# Reshaping a nanobody against a BrnT family toxin

Our target was a BrnT family toxin from Alphaproteobacteria. The site ran from its N-terminus across an acidic helix and the following loop to some hydrophobic strand residues.

Target sequence: MFSYDDDKREQTLRKHGIDFLDAAEVFASEHLLLPARSEIEQRQIAIGYVEGIAIAVVFTIRDDSIRIITARRARKNEREAYHTHVAQRDAENEKPN

Starting nanobody, 126 residues: DVQLVESGGGLVQAGGSLRVSCAASGRTSSILFMGWFRQAPGKEREFVAAILWSSGSTYYADSVKGRFTISRDSAKNTVYLQMNSLKPEDTAVYYCAAIVMPGPRSVSSEERYDYWGQGTQVTVSS

Predicted complex (target, then binder):
Amino acid sequence: MFSYDDDKREQTLRKHGIDFLDAAEVFASEHLLLPARSEIEQRQIAIGYVEGIAIAVVFTIRDDSIRIITARRARKNEREAYHTHVAQRDAENEKPN
Amino acid sequence: DVQLVESGGGLVQAGGSLRVSCAASGRTSSILFMGWFRQAPGKEREFVAAILWSSGSTYYADSVKGRFTISRDSAKNTVYLQMNSLKPEDTAVYYCAAIVMPGPRSVSSEERYDYWGQGTQVTVSS
């Protein structure tokens, strides 16, 4: 199971309507990984759809497991990057006939 | 490190049911997903089902939807695959697998998984 800060989970749920336990579903399907900057640790952002909603999950690797830092709705440029990524993959994998 | 041990395989008649189990030990707190794959003789290993450990959300291959149910018991660190309406083509070695690390591939991709069990044989006779 992944880790997180309990207070941050509560704040994120209140502010964005996103529970970290549900946000982890972003890792189940193909998703876009982007770097995120932190002066303390290496962070990444997973962009994908969970129950029809595009979300961005900020996470790091700690003790060889995922730690969710925060989650929010994906921004317009992040959604566009995701759709471009998926469209390129579908074109490469899906052949006519 | 995570260790996975499958059990519950056996011989069953077509139309019957069987439940296989996979017990995880070691660094089980790092498990993100647990899944089942299967490999029939002479075929490539194929995805069957996966479960997100935190929420219990489930994912299935089309060939088993409506017949198979994946579930978990968090207290026992165990995942189950309930197989109903079994067909001879379900005959395979069933492998338990775990995802602990991030990666862009979906749960249906075997390369996504970090740890694997030894497998348990399921044989469905006509």
């Amino acid at each position: 199971m992944f880790s997180y800060d309990d207070d941050k989970r509560e704040q994120t749920l209140r502010k964005h309507g996103i529970d970290f336990l549900d946000a982890a579903e972003v890792f189940a399907s193909e998703h876009l990984l982007l770097p995120a900057r932190s002066e303390i640790e290496q962070r990444q952002i997973a962009i994908g759809y969970v129950e029809g909603i595009a979300i961005a999950v900020v996470f790091t690797i700690r003790d060889d497991s995922i730690r969710i830092i925060t989650a929010r709705r994906a921004r317009k440029n992040e959604r566009e990057a995701y759709h471009t990524h998926v469209a390129q993959r579908d074109a490469e994998n899906e052949k006519p006939n | 490190d995570v260790q996975l041990v499958e059990s519950g395989g056996g011989l069953v008649q077509a139309g019957g049911s069987l439940r296989v189990s996979c017990a995880a030990s070691g660094r089980t707190s790092s498990i993100l997903f647990m899944g089942w794959f299967r490999q029939a003789p002479g075929k490539e290993r194929e995805f069957v089902a996966a479960i997100l450990w935190s929420s219990g959300s489930t994912y299935y291959a089309d060939s088993v939807k409506g017949r198979f149910t994946i579930s978990r018991d968090s207290a026992k660190n165990t995942v189950y695959l309930q197989m109903n309406s079994l067909k001879p083509e379900d005959t395979a070695v069933y492998y338990c697998a775990a995802i602990v690390m991030p990666g862009p591939r979906s749960v249906s991709s075997e390369e996504r998984y970090d740890y694997w069990g030894q497998g348990t044989q399921v044989t469905v006779s006509s």

None of these nanobodies was made or tested, so every structure and outcome here was computed. Numbering is sequential along each chain and follows no antibody scheme.

At the start, the binder's CDR1 lay against target Met1 and Phe27, and CDR2 covered the helix around Ala24 and Glu25. CDR3 ran along target Ala28 to His31 and reached Leu33, Phe59 and Ile66. A script chose the substitutions, and each mutant was compared with its parent, the best design up to that point.

## P104G

Let's begin in CDR3 with P104G, which ranked higher than the start. The proline had rested on target Leu33 and shared a backbone hydrogen bond with His31. Glycine kept that bond and bonded further to His31, while binder Gly103 gave up its own bond there. Binder Pro102 now reached target Phe27 and Leu33, and binder Met101 reached Ile61. Removing the rigid ring probably let the loop settle more closely. This mutant became the parent.

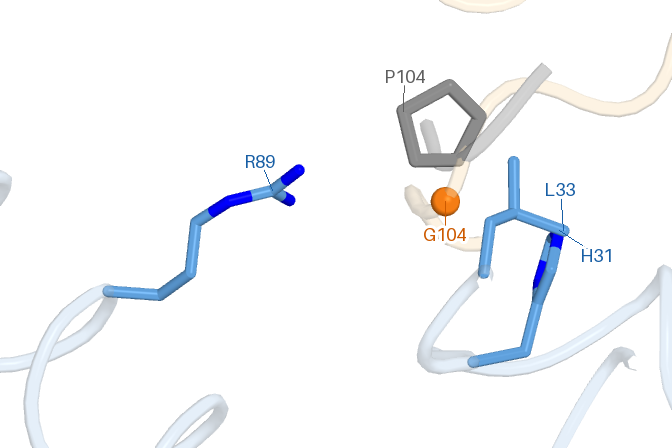
P104G beside target His31, Leu33 and Arg89, with the old side chain in gray, the new one in orange and target residues in blue. Each close-up shows one of several predicted models, with close polar atoms joined by dashes; some don't hold up in repeat predictions, and the text doesn't count them.

## L52K/R112K

With L52K/R112K, computed binding went down sharply, and no reliable complex emerged. In the parent, CDR2's Leu52 lay on target Ala24 and Glu25, and CDR3's Arg112 hydrogen-bonded to the backbone of target Phe27. Lysine might look attractive near a glutamate, but it may have buried a charge at 52 or missed arginine's bond at 112. The parent stayed.

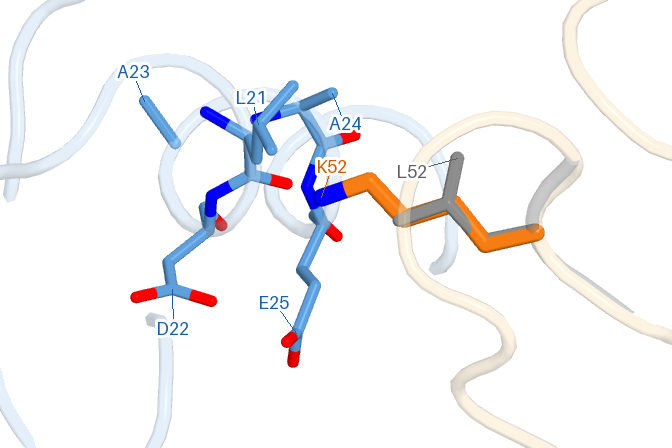
L52K laid onto the parent's pose, beside target Leu21 through Glu25.

## I31Q/V107M

The I31Q/V107M mutant ranked far lower and was dropped, its placement uncertain. Ile31 in CDR1 and Val107 in CDR3 had paired their backbones with target Met1 and Ala28, respectively, and the valine also touched that alanine. Both branch close to the backbone, so their longer, more flexible replacements may have supported those bonds less well.

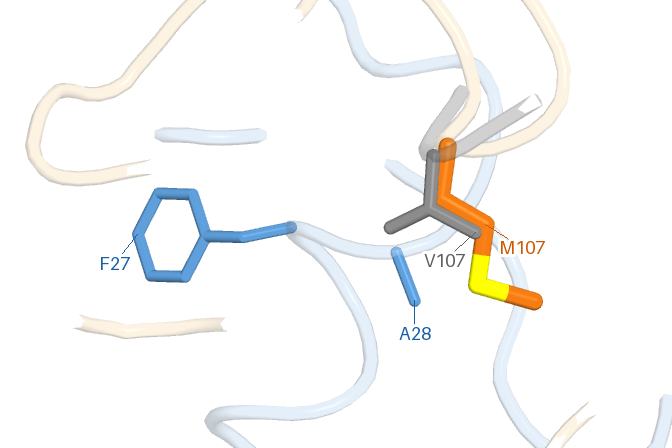
V107M beside target Phe27 and Ala28.

## S29Q/L52H/S54V/S106F

S29Q/L52H/S54V/S106F changed all three CDRs and ranked far below the parent, with no trustworthy pose. Binder Ser29 had only grazed the target, but Leu52 had covered the target helix, Ser54 had touched target Phe2, and Ser106 had met target Ser29 and Glu30. Bulk in place of small serines, or polarity in place of leucine, could have spoiled the fit. None was kept.

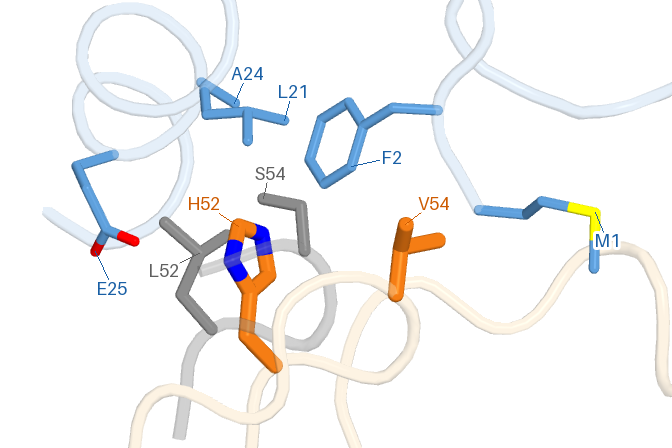
L52H and S54V among target Met1, Phe2, Leu21, Ala24 and Glu25.

## S55Y

S55Y, in CDR2, left computed binding about level. Serine had just brushed target Leu21 and Glu25, whereas tyrosine spread over Phe2, Tyr4, Leu21 and Ala24. Other binder residues gained contacts with target Met1 and Phe2, but binder Leu32 left Phe27 and binder Met101 left Ile61. Perhaps the gains and losses cancelled. The parent kept its serine.

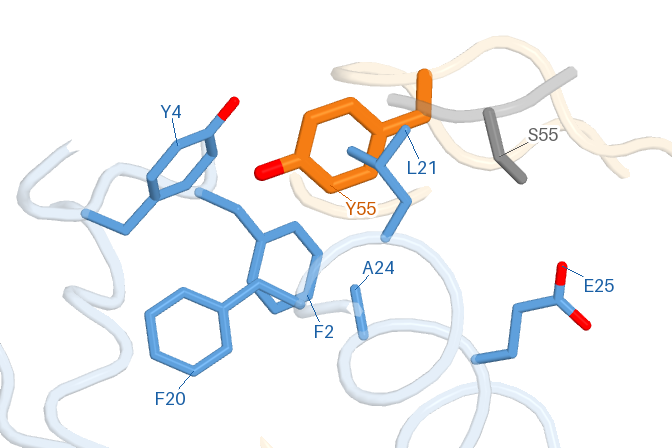
S55Y with target Phe2, Tyr4, Leu21, Ala24 and Glu25.

## F33V

Computed binding went down with F33V in CDR1. The phenylalanine had lain against target Phe27 and Ala28, and valine made no lasting contact. Binder Leu52 also slipped off target Ala24. New hydrogen bonds to target Glu25 and His31 apparently could not make up for the lost hydrophobic packing, and Phe33 stayed.

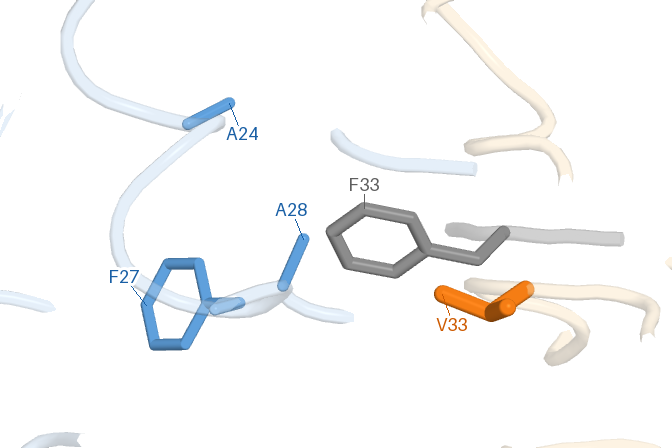
F33V facing target Ala24, Phe27 and Ala28.

## F33W/L52F/R105L/S106Q

Next came F33W/L52F/R105L/S106Q, which ranked far lower and could not be placed with confidence. Larger rings at binder positions 33 and 52 may have crowded the target helix. In CDR3, leucine could not form Arg105's salt bridge to target Glu30, and glutamine added bulk beside target Ser29. Any of these could have contributed, and all were discarded.

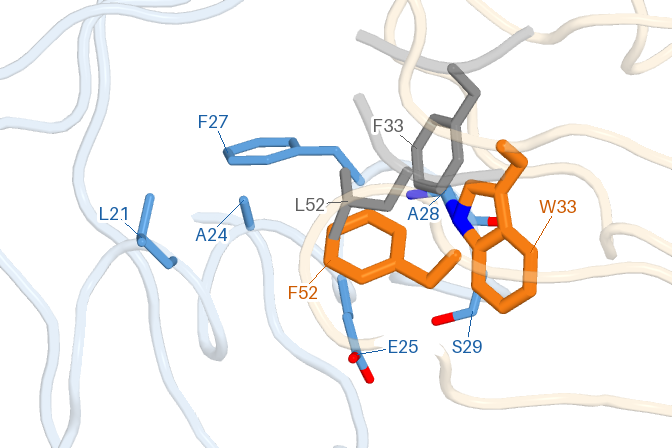
L52F and F33W along target Ala24, Glu25, Phe27 and Ala28.

## R27M/F33T/S57N/R105E

For R27M/F33T/S57N/R105E, computed binding fell steeply, leaving no dependable pose. Binder Arg27 and Arg105 had formed salt bridges with target Asp64 and Glu30, and the new glutamate would probably have repelled the latter. The mutant also lacked the Phe33 ring and changed Ser57, a hydrogen-bond partner of target Glu25. The parent was retained.

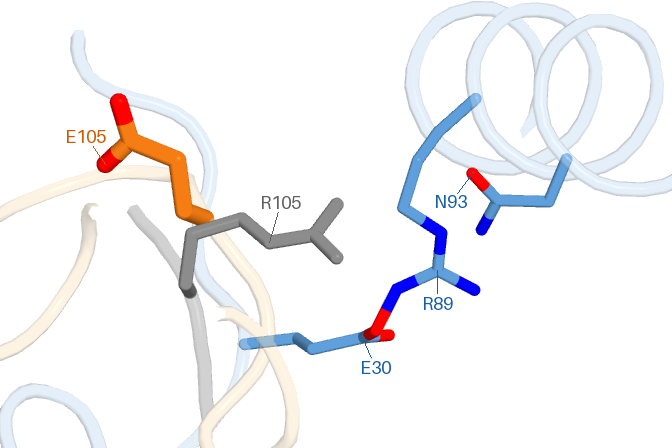
R105E near target Glu30, Arg89 and Asn93.

## S54M/S106F

S54M/S106F ranked much lower and was set aside without a convincing complex. The two binder serines had sat against target Phe2 and the target's Ser29–Glu30 loop, respectively. Those spots may have had little room for large side chains, though the pair could not show which mattered.

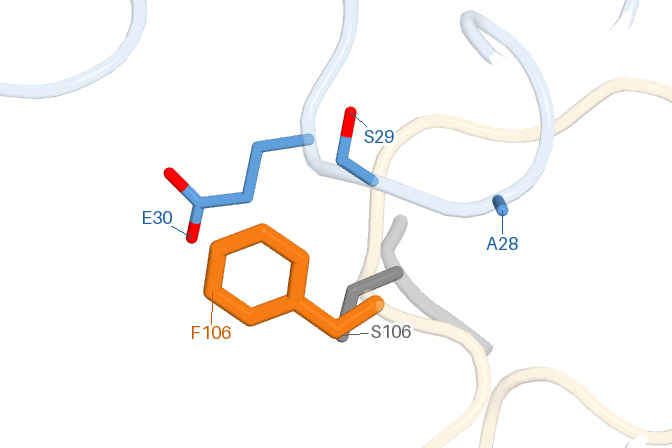
S106F beside target Ala28, Ser29 and Glu30.

## P102S

A single CDR3 substitution, P102S, sent computed binding far down, and the pose became uncertain. Look at what the proline had touched on the target: Phe27, Leu33, Phe59, Ile61 and Ile66, all hydrophobic. A small polar serine probably left that patch poorly covered and may also have loosened the loop. Proline stayed.

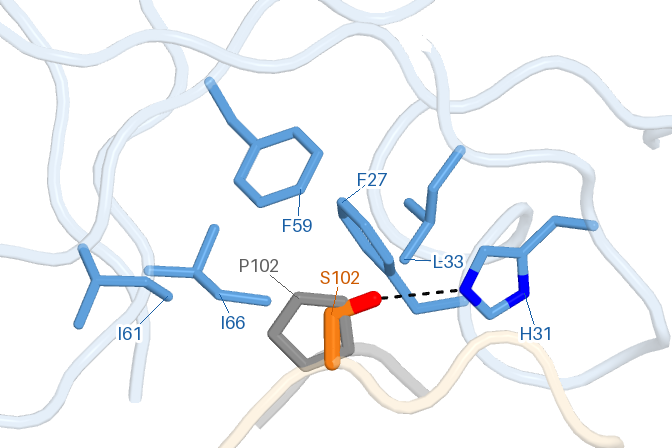
P102S among target Phe27, His31, Leu33, Phe59, Ile61 and Ile66.

## G104S/R105V

The neighbouring pair G104S/R105V ranked far lower, gave no reliable placement and was rejected. Binder Gly104 had held target His31 through backbone hydrogen bonds, which a side chain might have disturbed. Valine at 105 removed a positive charge near target Arg89, a possible relief, but it could not form the salt bridge to target Glu30.

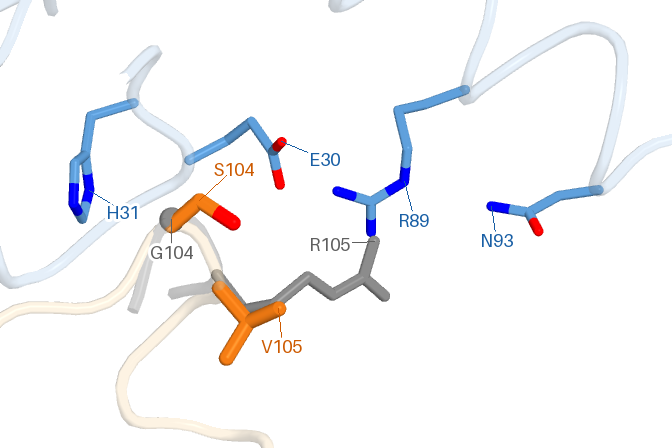
R105V and G104S with target Glu30, His31, Arg89 and Asn93.

## S30G/L52R/V107E/R112K

With S30G/L52R/V107E/R112K, computed binding went a long way down, and no clear pose remained. Binder Ser30 had been peripheral, while Arg112 had bonded to the target backbone. Leu52 and Val107 had covered target Ala24 and Ala28, and burying charges against those alanines was a plausible cost, though not an isolated one. The parent stood.

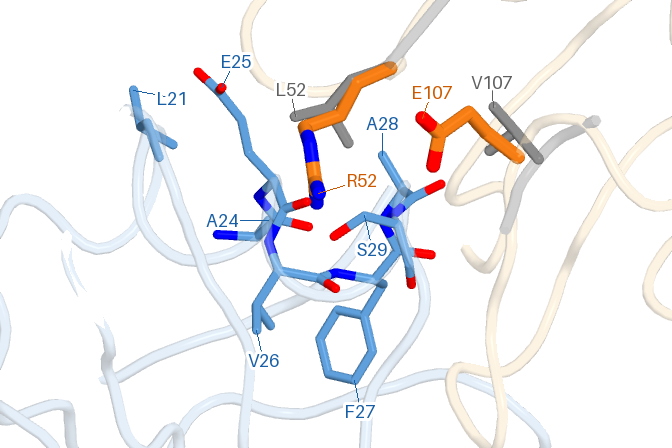
L52R and V107E laid onto the parent's pose, near target Ala24, Glu25, Phe27 and Ala28.

## F33Y/M101K/G104S/S106V

F33Y/M101K/G104S/S106V ranked far beneath the parent and was dropped, with its position unresolved. It added a hydroxyl to the ring facing target Phe27 and replaced the methionine touching target Ile61 and Asp64. It also altered binder Gly104 and Ser106, whose backbones had bonded to target His31 and Glu30. Distortion of that CDR3 stretch was one possible cause.

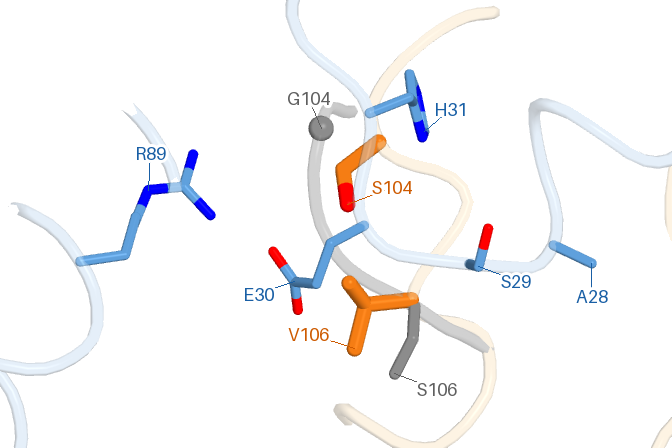
G104S and S106V laid onto the parent's pose, beside target Ala28 through His31 and Arg89.

## R27K/G103S

Computed binding went up with R27K/G103S. In CDR1, lysine preserved the salt bridge to target Asp64. In CDR3, Ser103 only skimmed target His31 and Leu33, much as glycine had, and binder Pro102 lost touch with target Ile61. These contacts did not explain the gain. Both substitutions passed into the new parent.

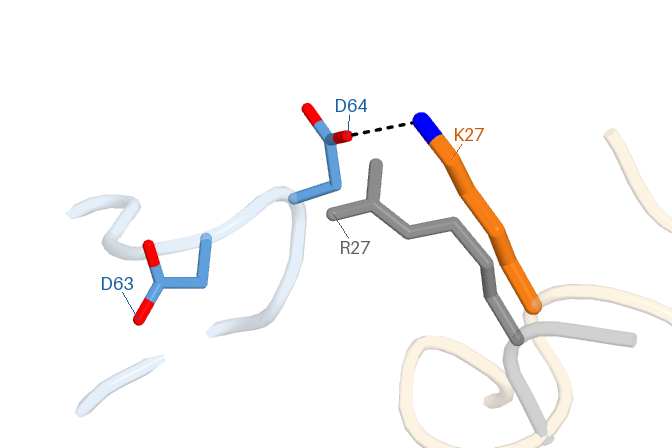
R27K beside target Asp63 and Asp64.

## S54A/M101K/G104L/R105G

Against that parent, S54A/M101K/G104L/R105G ranked far lower and yielded no credible pose. The backbone of binder Gly104 had been bonding to both target His31 and Arg89, and leucine may not have fitted there. Glycine at 105 removed the partner of target Glu30, while the other substitutions changed residues touching target Phe2, Ile61 and Asp64. Nothing was carried forward.

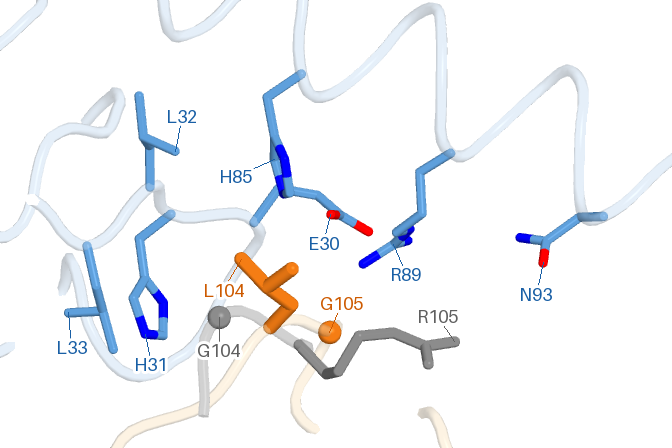
G104L and R105G near target Glu30, His31, Leu33 and Arg89.

## L32Y/Y59F/P102E/R105K

L32Y/Y59F/P102E/R105K brought computed binding down. In CDR1, Tyr32 traded target Phe27 for Met1 and Ser65, while CDR2's Phe59 still rested on target Ala28. Binder Glu102 hydrogen-bonded to target His31, but lost Ile66 and put a charge among hydrophobic residues. Binder Lys105 lost the bridge to target Glu30 while staying near Arg89, and binder Met101 lost its packing. Poorly placed charges may have outweighed the new bond, and the parent remained.

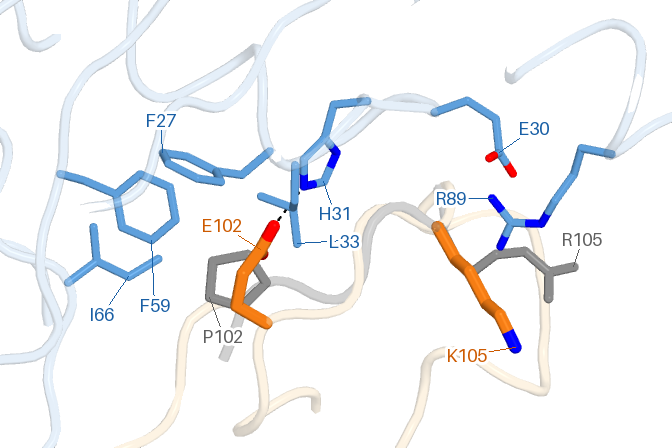
P102E and R105K with target Phe27, Glu30, His31, Leu33, Phe59, Ile66 and Arg89.

## W53L/S57H/M101R/P102I

The W53L/S57H/M101R/P102I mutant ranked higher and replaced the parent. Binder Ile102 kept proline's hydrophobic partners and added target Phe2. In CDR2, His57 hydrogen-bonded to target Asp22 as well as Glu25, and Leu53 settled on target Met1, which tryptophan had hardly reached. Binder Arg101 made no stable contact, giving up methionine's packing.

Nearby, binder Ser29 regained a backbone bond to target Met1, binder Leu32 moved from target Phe27 to Met1 and Phe2, and binder Ser54 left Phe2. Fuller hydrophobic cover and the added hydrogen bonds probably helped, but no single substitution could take the credit.

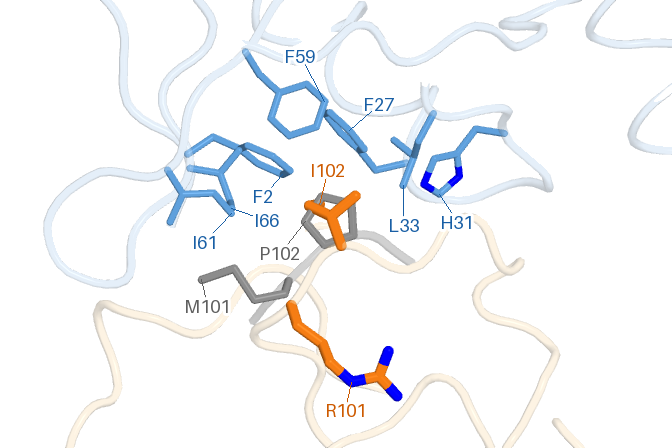
P102I and M101R among target Phe2, Phe27, Leu33, Phe59, Ile61 and Ile66.

## The resulting nanobody

That mutant was the best overall and ranked far higher than the start, carrying R27K/W53L/S57H/M101R/P102I/G103S/P104G. Its predicted interface was a confident one.

Final sequence: DVQLVESGGGLVQAGGSLRVSCAASGKTSSILFMGWFRQAPGKEREFVAAILLSSGHTYYADSVKGRFTISRDSAKNTVYLQMNSLKPEDTAVYYCAAIVRISGRSVSSEERYDYWGQGTQVTVSS

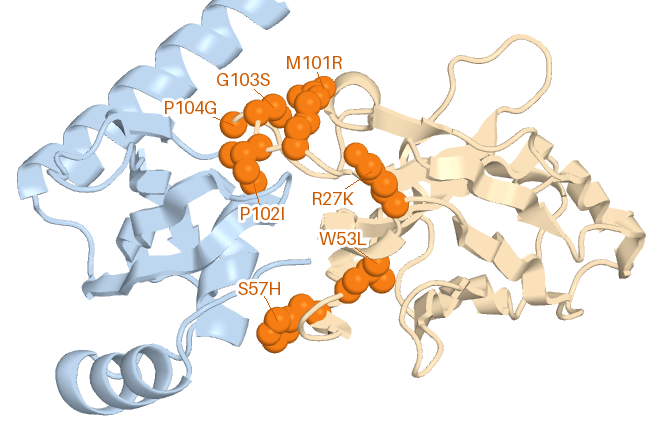
The whole final complex, with the target in pale blue, the binder in pale orange and side chains that differ from the start as orange spheres.

## What this target wanted from a binder

So what did the predictions favor? First, a hydrophobic centre: proline or isoleucine at binder position 102 against target Phe27, Leu33, Phe59 and Ile66, and phenylalanine at 33 over target Phe27 and Ala28. Serine at 102 and valine at 33 each lowered computed binding on their own.

Second, they favored close backbone contact. Glycine at binder position 104 ranked above proline beside target His31, while binder Ser106 and Val107 followed target Ala28 to Glu30, and CDR1 paired with target Met1. Third, the best design met the target's acids with positive or hydrogen-bonding side chains: binder Lys27 for Asp64, and binder His57 for Asp22 and Glu25.

The predictions disfavored mutants that put charge in place of binder Leu52 or Val107, added bulk at 104 or 106, or replaced Arg105, although those substitutions came in groups and the warnings are less certain. Nor did they reward extra contact for its own sake: tyrosine at 55 touched more of the target and ranked about the same.